# Reading the interface between a minibinder and a DUF1840 protein

The starting design is a 92-residue helical minibinder that rests its first and fourth helices against its target, a DUF1840 domain-containing protein from Gammaproteobacteria.

Starting design: SVMLAYQEVVQAGETAFHVADEAGKSKKEIAKAVRKEVLKLVKKMSTSEVEGSVKLLEAKEAAVIRAGSSPNKIFFPKIAFNFMKKQYRLLQ

Target: MLITFKSIAAAPVQMFGNVALQLLELMGRLPKAPGALFAEDVTEALALLQQGLSELEAREQAELPQDSADKEKPAVIPLKHRAVPLIALLQAAIREQKGVSWE

Predicted starting complex, target first:
Amino acid sequence: MLITFKSIAAAPVQMFGNVALQLLELMGRLPKAPGALFAEDVTEALALLQQGLSELEAREQAELPQDSADKEKPAVIPLKHRAVPLIALLQAAIREQKGVSWE
Amino acid sequence: SVMLAYQEVVQAGETAFHVADEAGKSKKEIAKAVRKEVLKLVKKMSTSEVEGSVKLLEAKEAAVIRAGSSPNKIFFPKIAFNFMKKQYRLLQ
Repeated sequence: MLITFKSIAAAPVQMFGNVALQLLELMGRLPKAPGALFAEDVTEALALLQQGLSELEAREQAELPQDSADKEKPAVIPLKHRAVPLIALLQAAIREQKGVSWE
Repeated sequence: SVMLAYQEVVQAGETAFHVADEAGKSKKEIAKAVRKEVLKLVKKMSTSEVEGSVKLLEAKEAAVIRAGSSPNKIFFPKIAFNFMKKQYRLLQ
């Protein structure tokens, strides 16, 4: 399942639905599509997203095995990195005072 | 739960509002779009979920007015509240 975030202020951002729903939850929104944010709500949503990503990053660092010396362990792309295109879209929406939607 | 049902109504109505508003629809057409999407959810909700959602929407409308929010943000909860209250009376 793919979810597309859209704003007049930016090019659309598409990502896997499981990732998108997790980011929406961090933004303080229902983890469900479709949805929308009024322009005046985007700043708070971005702040919540960034705070939630930082908290998850800190928790993951604290839970890493100390003896993880195996060079063959699977690469995991941090959620914070997956969120970068969405953060850029939200920042553009704030600058242009436009809403955001997803489907 | 009542809170989840309420949040789903709010999200559906906000989305319908946003889509219609960006398409240049009139306030009357926007209200119709919002009511249409809210009705789809009401058909799946229990009486207690509808009743609870009406109370929460009333509180949301009051909070949005108190905050001095934009006319569009005030207009949406007013549409949803009045429509949901009507649907609740029909369930009685």

Every structure and binding outcome here is a computer prediction, with nothing measured at the bench.

Along binder helix 1, Q7, E8 and Q11 lie against target L30, and Q11 also hydrogen-bonds to the backbone of the same loop. Binder E14 forms a salt bridge with target R29, while T15 and H18 follow the target surface onto its strands. Binder F17, K73 and F76 gather around target F38. Beside them, binder S70 and K73 meet the target's acidic E40 and D41.

Each variant is built from, and compared with, the best design so far, called the reference.

## Helix 1 and the scaffold around it

Consider L to R at position 4 together with E to G at position 14. Does the pair raise, lower or preserve binding? It lowers predicted binding sharply, and the starting design remains the reference.

In the reference, binder L4 only grazes target L30, while E14 pairs with target R29 and leans on F38. The variant cannot be placed reliably on the target. Glycine leaves no side chain to cover F38 and tends to destabilize helices, which may explain the loss, although the new arginine could share the blame.

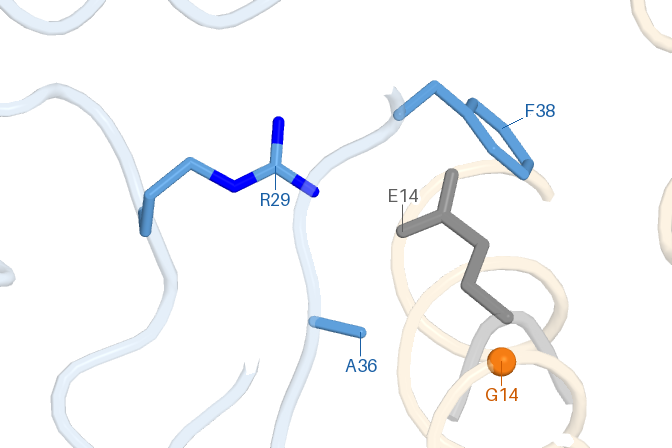
E to G at binder position 14, with the old side chain in gray, the new residue in orange and target R29, A36 and F38 in blue. Throughout, dashed lines are the polar contacts of just the one model drawn; the description keeps to bonds found in a majority of the models.

Is S to K at position 46, combined with F to L at position 75, a gain-of-affinity change? Yes, predicted affinity improves greatly, and both substitutions pass into the new reference.

Binder position 46 lies in a loop and position 75 in helix 4, and neither holds a lasting contact with the target before or after. Leucine might help to seat the neighbouring K73 and F76, but the contacts offer no explanation, and neither substitution can be credited alone.

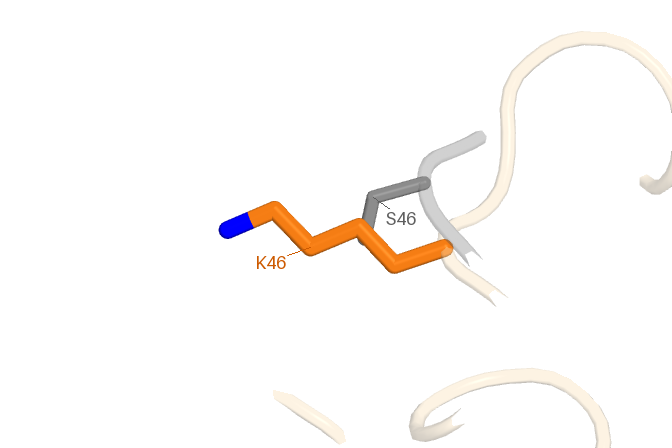
S to K at binder position 46, with no target residue near enough to show.

How does T to I at position 15 with H to E at position 18 rate for affinity: positive, negative or null? Strongly negative, by prediction, so the pair is dropped.

On helix 1 of the reference, T15 sits against target P34 and G35, and H18 lies across target A36, G99 and S101. The variant has no dependable bound arrangement. Replacing a flat histidine ring with a carboxylate, which is costly to bury, plausibly suits this uncharged patch poorly. Isoleucine may also fit badly, and the two effects cannot be separated.

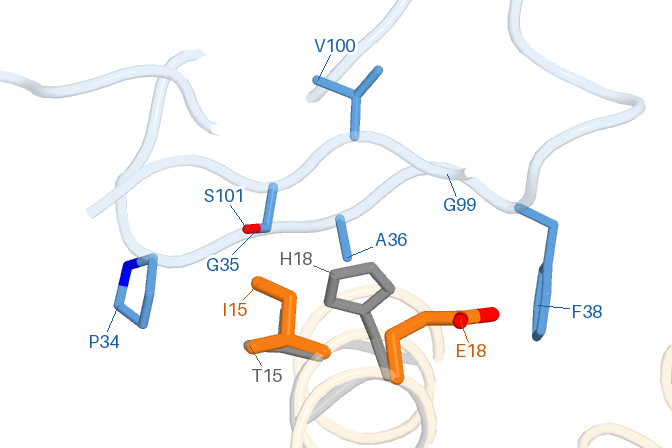
T to I at position 15 and H to E at position 18, overlaid on the earlier design's pose beside target P34, G35, A36, G99 and S101.

Is complex formation favoured or disfavoured by S to K at position 48? It is predicted to be disfavoured, and the reference keeps serine.

This position in binder helix 3 engages the target with neither side chain. The contacts do not account for the loss, so any effect of the longer, charged residue is presumably indirect.

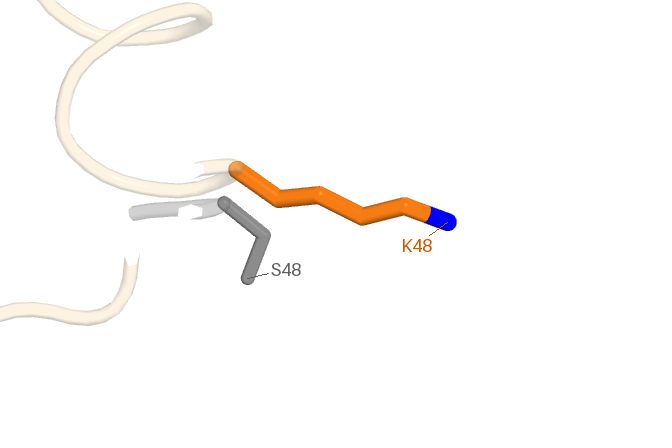
S to K at binder position 48, with no target residue within drawing range.

## Around target F38 and the loop before it

Consider F to M at position 76. Does it raise, lower or preserve binding? It raises predicted binding, and M76 joins the reference.

Both side chains reach from binder helix 4 to target F38, so the partner stays the same. Methionine is hydrophobic like phenylalanine but more flexible, and it may mould to the target's ring better than another rigid ring does.

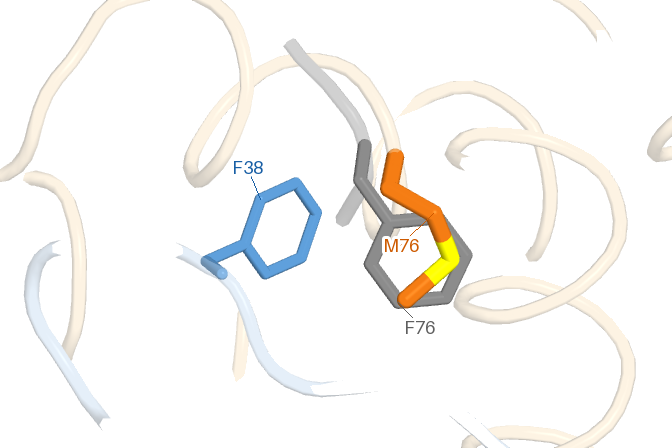
F to M at binder position 76, next to target F38.

Do Q to V at position 11 and S to N at position 69 bring a gain in affinity? No, they reduce modelled affinity severely, and neither is kept.

Binder Q11 nestles against target L30 and G35 and hydrogen-bonds to the backbone of K32 and P34, whereas S69, in a binder loop, merely brushes target E40. No trustworthy complex emerges for the variant. Exposed loop backbone suits a long side chain tipped with an amide, and valine has neither the reach nor the polar groups. Losing Q11 is therefore the likelier cause, though it is not tested alone.

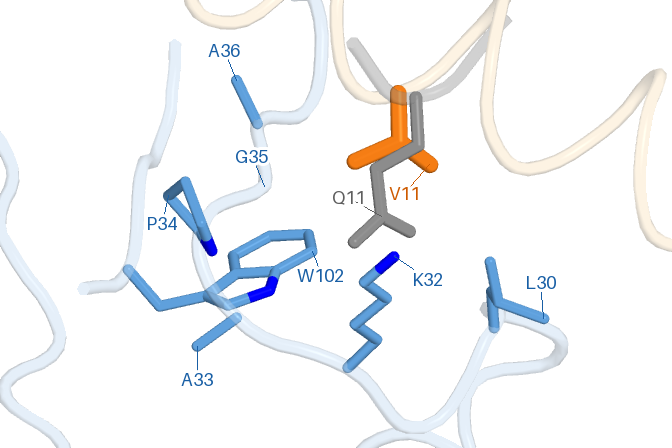
Q to V at position 11, superimposed on the earlier design's pose near target L30, K32, P34, G35 and W102.

## Helices 3 and 4 behind the contact surface

Would you rate S to A at position 53 as positive, negative or null for affinity? The prediction is heavily negative, and S53 stays.

Neither residue at this site in binder helix 3 makes a persistent target contact. Alanine normally suits a helix, so perhaps the serine hydroxyl matters within the binder. The interface itself gives no reason.

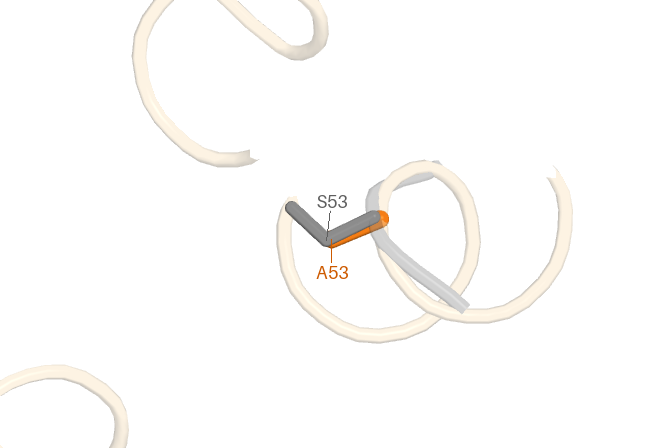
S to A at binder position 53, with no target residue close by.

Is complex formation favoured or disfavoured when S to A at position 53 comes with R to K at position 89? It is strongly disfavoured in the computation, and the reference stands.

Both binder positions, the latter in helix 4, stay out of steady contact with the target. Elsewhere, binder T15 gains a hydrogen bond to the backbone of target A36, but H18 loses touch with target S101, and the backbone of S70 loses its hydrogen bond to target E40. This suggests a shift in how the binder sits. Since A53 alone does great harm, R to K need not be at fault.

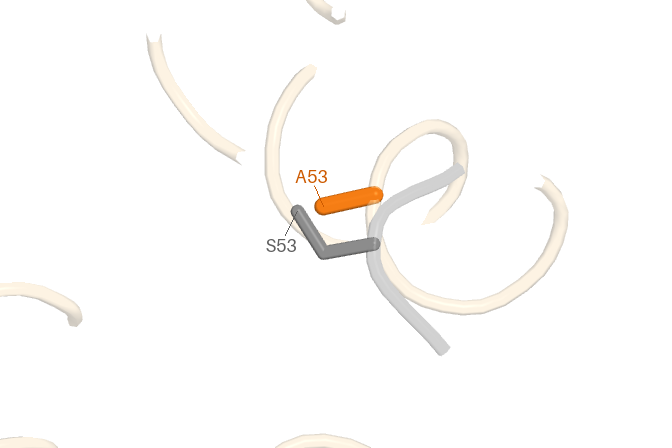
S to A at binder position 53 in the double variant, with no target residue in range.

Now take S to A at position 53 with M to F at position 76. Is binding raised, lowered or preserved? Predicted binding falls steeply, so S53 and M76 remain.

Binder A53 again has no target partner, and F76 meets target F38 as methionine does. The result agrees with the separate comparisons, which favour serine at 53 and methionine at 76.

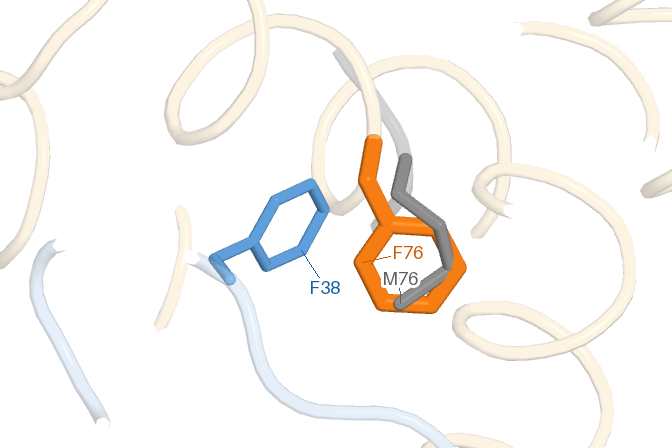
M to F at binder position 76, against target F38.

Is F to Y at position 83 a gain-of-affinity substitution? No, it greatly reduces expected affinity and is discarded.

Neither ring on this part of binder helix 4 settles against the target, yet binder H18 loses its contact with target S101. The added hydroxyl may disturb the binder's own packing enough to affect helix 1.

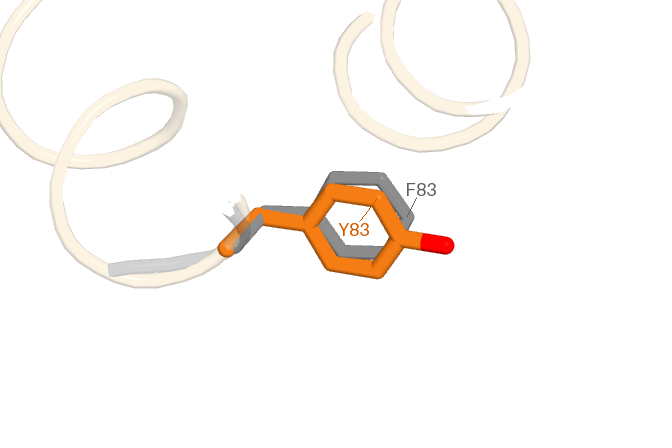
F to Y at binder position 83, too far from the target for any of its residues to appear.

Is E to Y at position 61 positive, negative or null for affinity? Null, most likely: the prediction hardly moves, and the reference keeps E61.

Exchanging a charge for an aromatic ring is a large chemical change, but this site in binder helix 3 has no regular target partner either way.

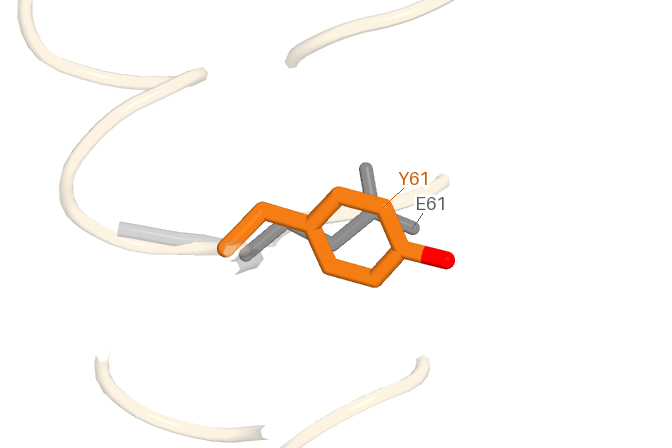
E to Y at binder position 61, with no target residue near enough to draw.

Is complex formation favoured or disfavoured by P to Y at position 77? It is predicted to be favoured, and Y77 enters the reference.

Neither residue holds on to the target, and binder K73 even gives up its packing against target D41 while keeping the salt bridge. New contacts therefore do not explain the gain. Proline lacks the backbone NH that a helix uses for hydrogen bonding, so replacing it may steady helix 4 right beside M76.

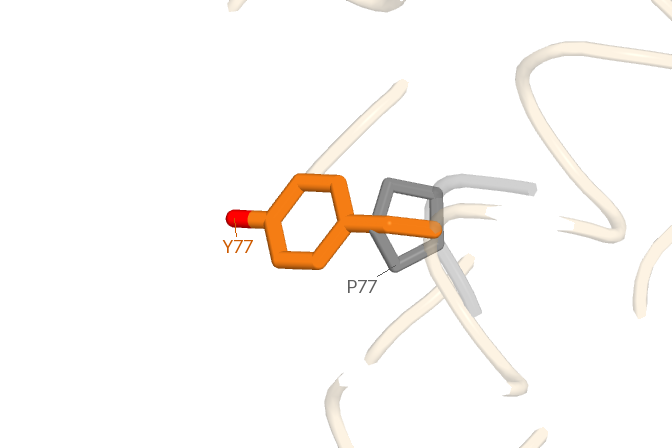
P to Y at binder position 77, with no target residue in the immediate vicinity.

## Along the target from P34 to D41

Consider T to L at position 15. Does it raise, lower or preserve binding? It roughly preserves predicted binding, and T15 is retained.

Leucine keeps the contacts from binder helix 1 to target P34 and G35 and extends to A36. The site apparently accepts a larger nonpolar side chain without rewarding the extra contact.

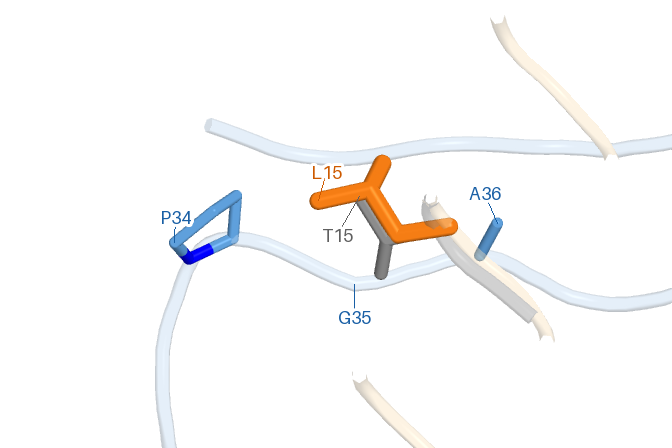
T to L at binder position 15, facing target P34, G35 and A36.

Does S to Y at position 69, with M to F at position 76, give a gain in affinity? No, computed affinity declines, and the reference is unchanged.

Tyrosine in the binder loop lies against target E40, which serine only skims, and position 76 stays on target F38. The earlier preference for methionine could account for the decline, leaving the effect of Y69 itself unknown.

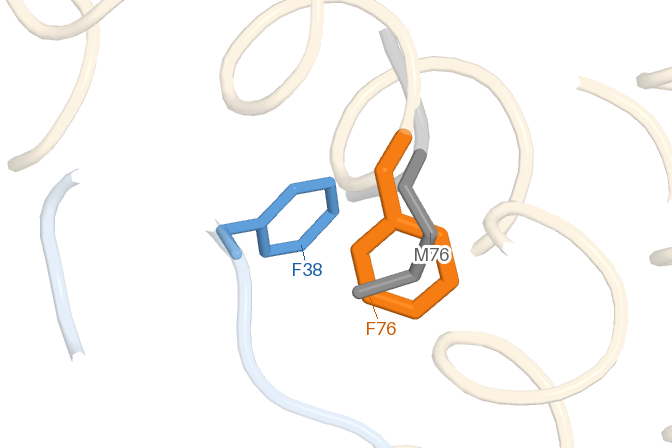
M to F at binder position 76, shown with target F38.

How should we rate F to Y at position 17: positive, negative or null? Predicted affinity is about the same, so null, and F17 stays.

Either ring reaches from binder helix 1 to target F38, and in the variant binder N72 touches F38 as well. Keeping the aromatic ring probably preserves the packing, with the hydroxyl adding little.

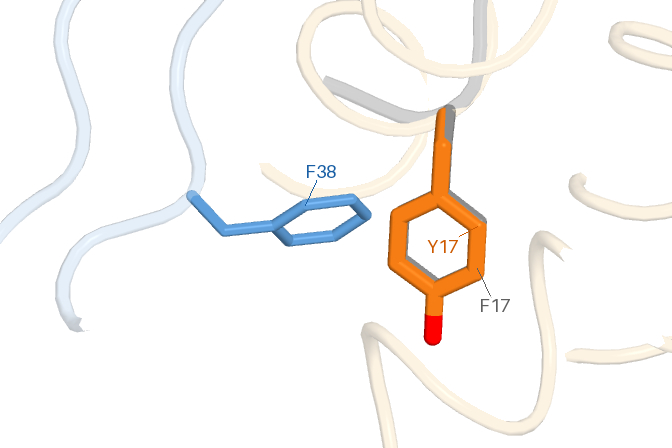
F to Y at binder position 17, beside target F38.

Is complex formation favoured or disfavoured by E to V at position 14? Neither, as modelled, and the reference keeps glutamate.

Binder E14 forms a salt bridge with target R29 and touches F38, but it also sits near the like charge of target D41. Valine instead makes nonpolar contact with target A36, L37 and F38, while binder T15 gains a hydrogen bond to the A36 backbone. Added packing and relief from repulsion may offset the lost salt bridge. Loss of that bridge alone is thus unlikely to explain the earlier glycine variant.

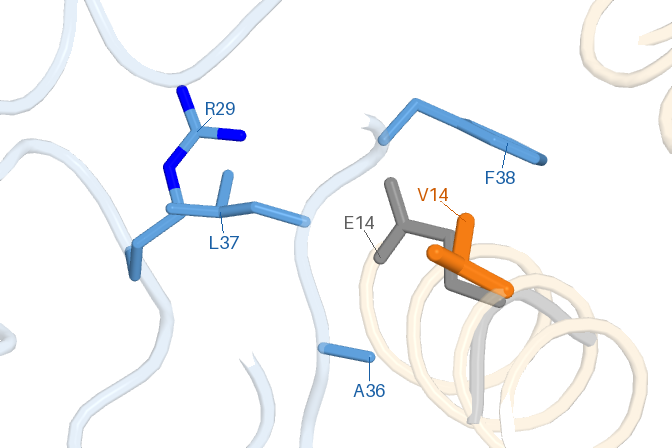
E to V at binder position 14, among target R29, A36, L37 and F38.

Consider D to N at position 21. Does it raise, lower or preserve binding? It is expected to preserve it, and D21 stays in place.

This position in binder helix 1 has no sustained target contact as either acid or amide, which probably explains why removing its charge matters so little.

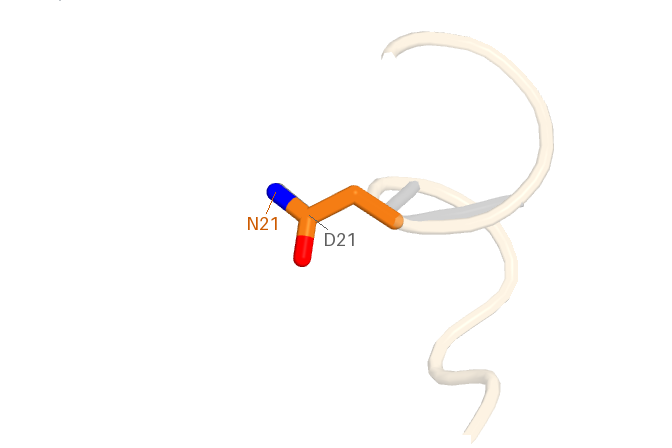
D to N at binder position 21, with no target residue close enough to include.

## The whole interface

The best design overall carries S to K at position 46, F to L at position 75, F to M at position 76 and P to Y at position 77. Its predicted binding is far better than that of the starting design, and its interface is modelled with confidence. Of the new residues, only M76 steadily touches the target.

Final design: SVMLAYQEVVQAGETAFHVADEAGKSKKEIAKAVRKEVLKLVKKMKTSEVEGSVKLLEAKEAAVIRAGSSPNKILMYKIAFNFMKKQYRLLQ

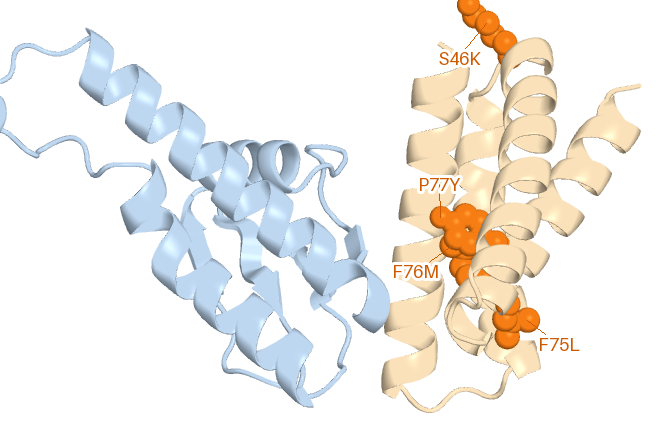
The final complex, with the target in pale blue, the binder in pale orange and the side chains that differ from the start as orange spheres.

What, then, does this target want from a binder? The predictions favour nonpolar cover for target F38, supplied by an aromatic ring at binder position 17, the long chain of K73, and methionine in preference to phenylalanine at 76. At the target's acidic E40 and D41, the favoured design offers hydrogen bonding from S70 and a positive charge from K73.

On helix 1, the predictions favour keeping Q11 to bond with the target's loop backbone and H18 to lie against target A36 and S101, although each is changed only in a double variant. Binder E8 adds a salt bridge to target K32. There is some freedom nearby, since position 14 accepts glutamate or valine, and position 15 threonine or leucine.

Behind the interface, the predictions favour K46 with L75, and tyrosine over proline at 77. They argue against the pairs that put glycine at 14, valine at 11 or glutamate at 18, and against lysine at 48, alanine at 53 and tyrosine at 83, which weaken predicted binding without any steady contact with the target.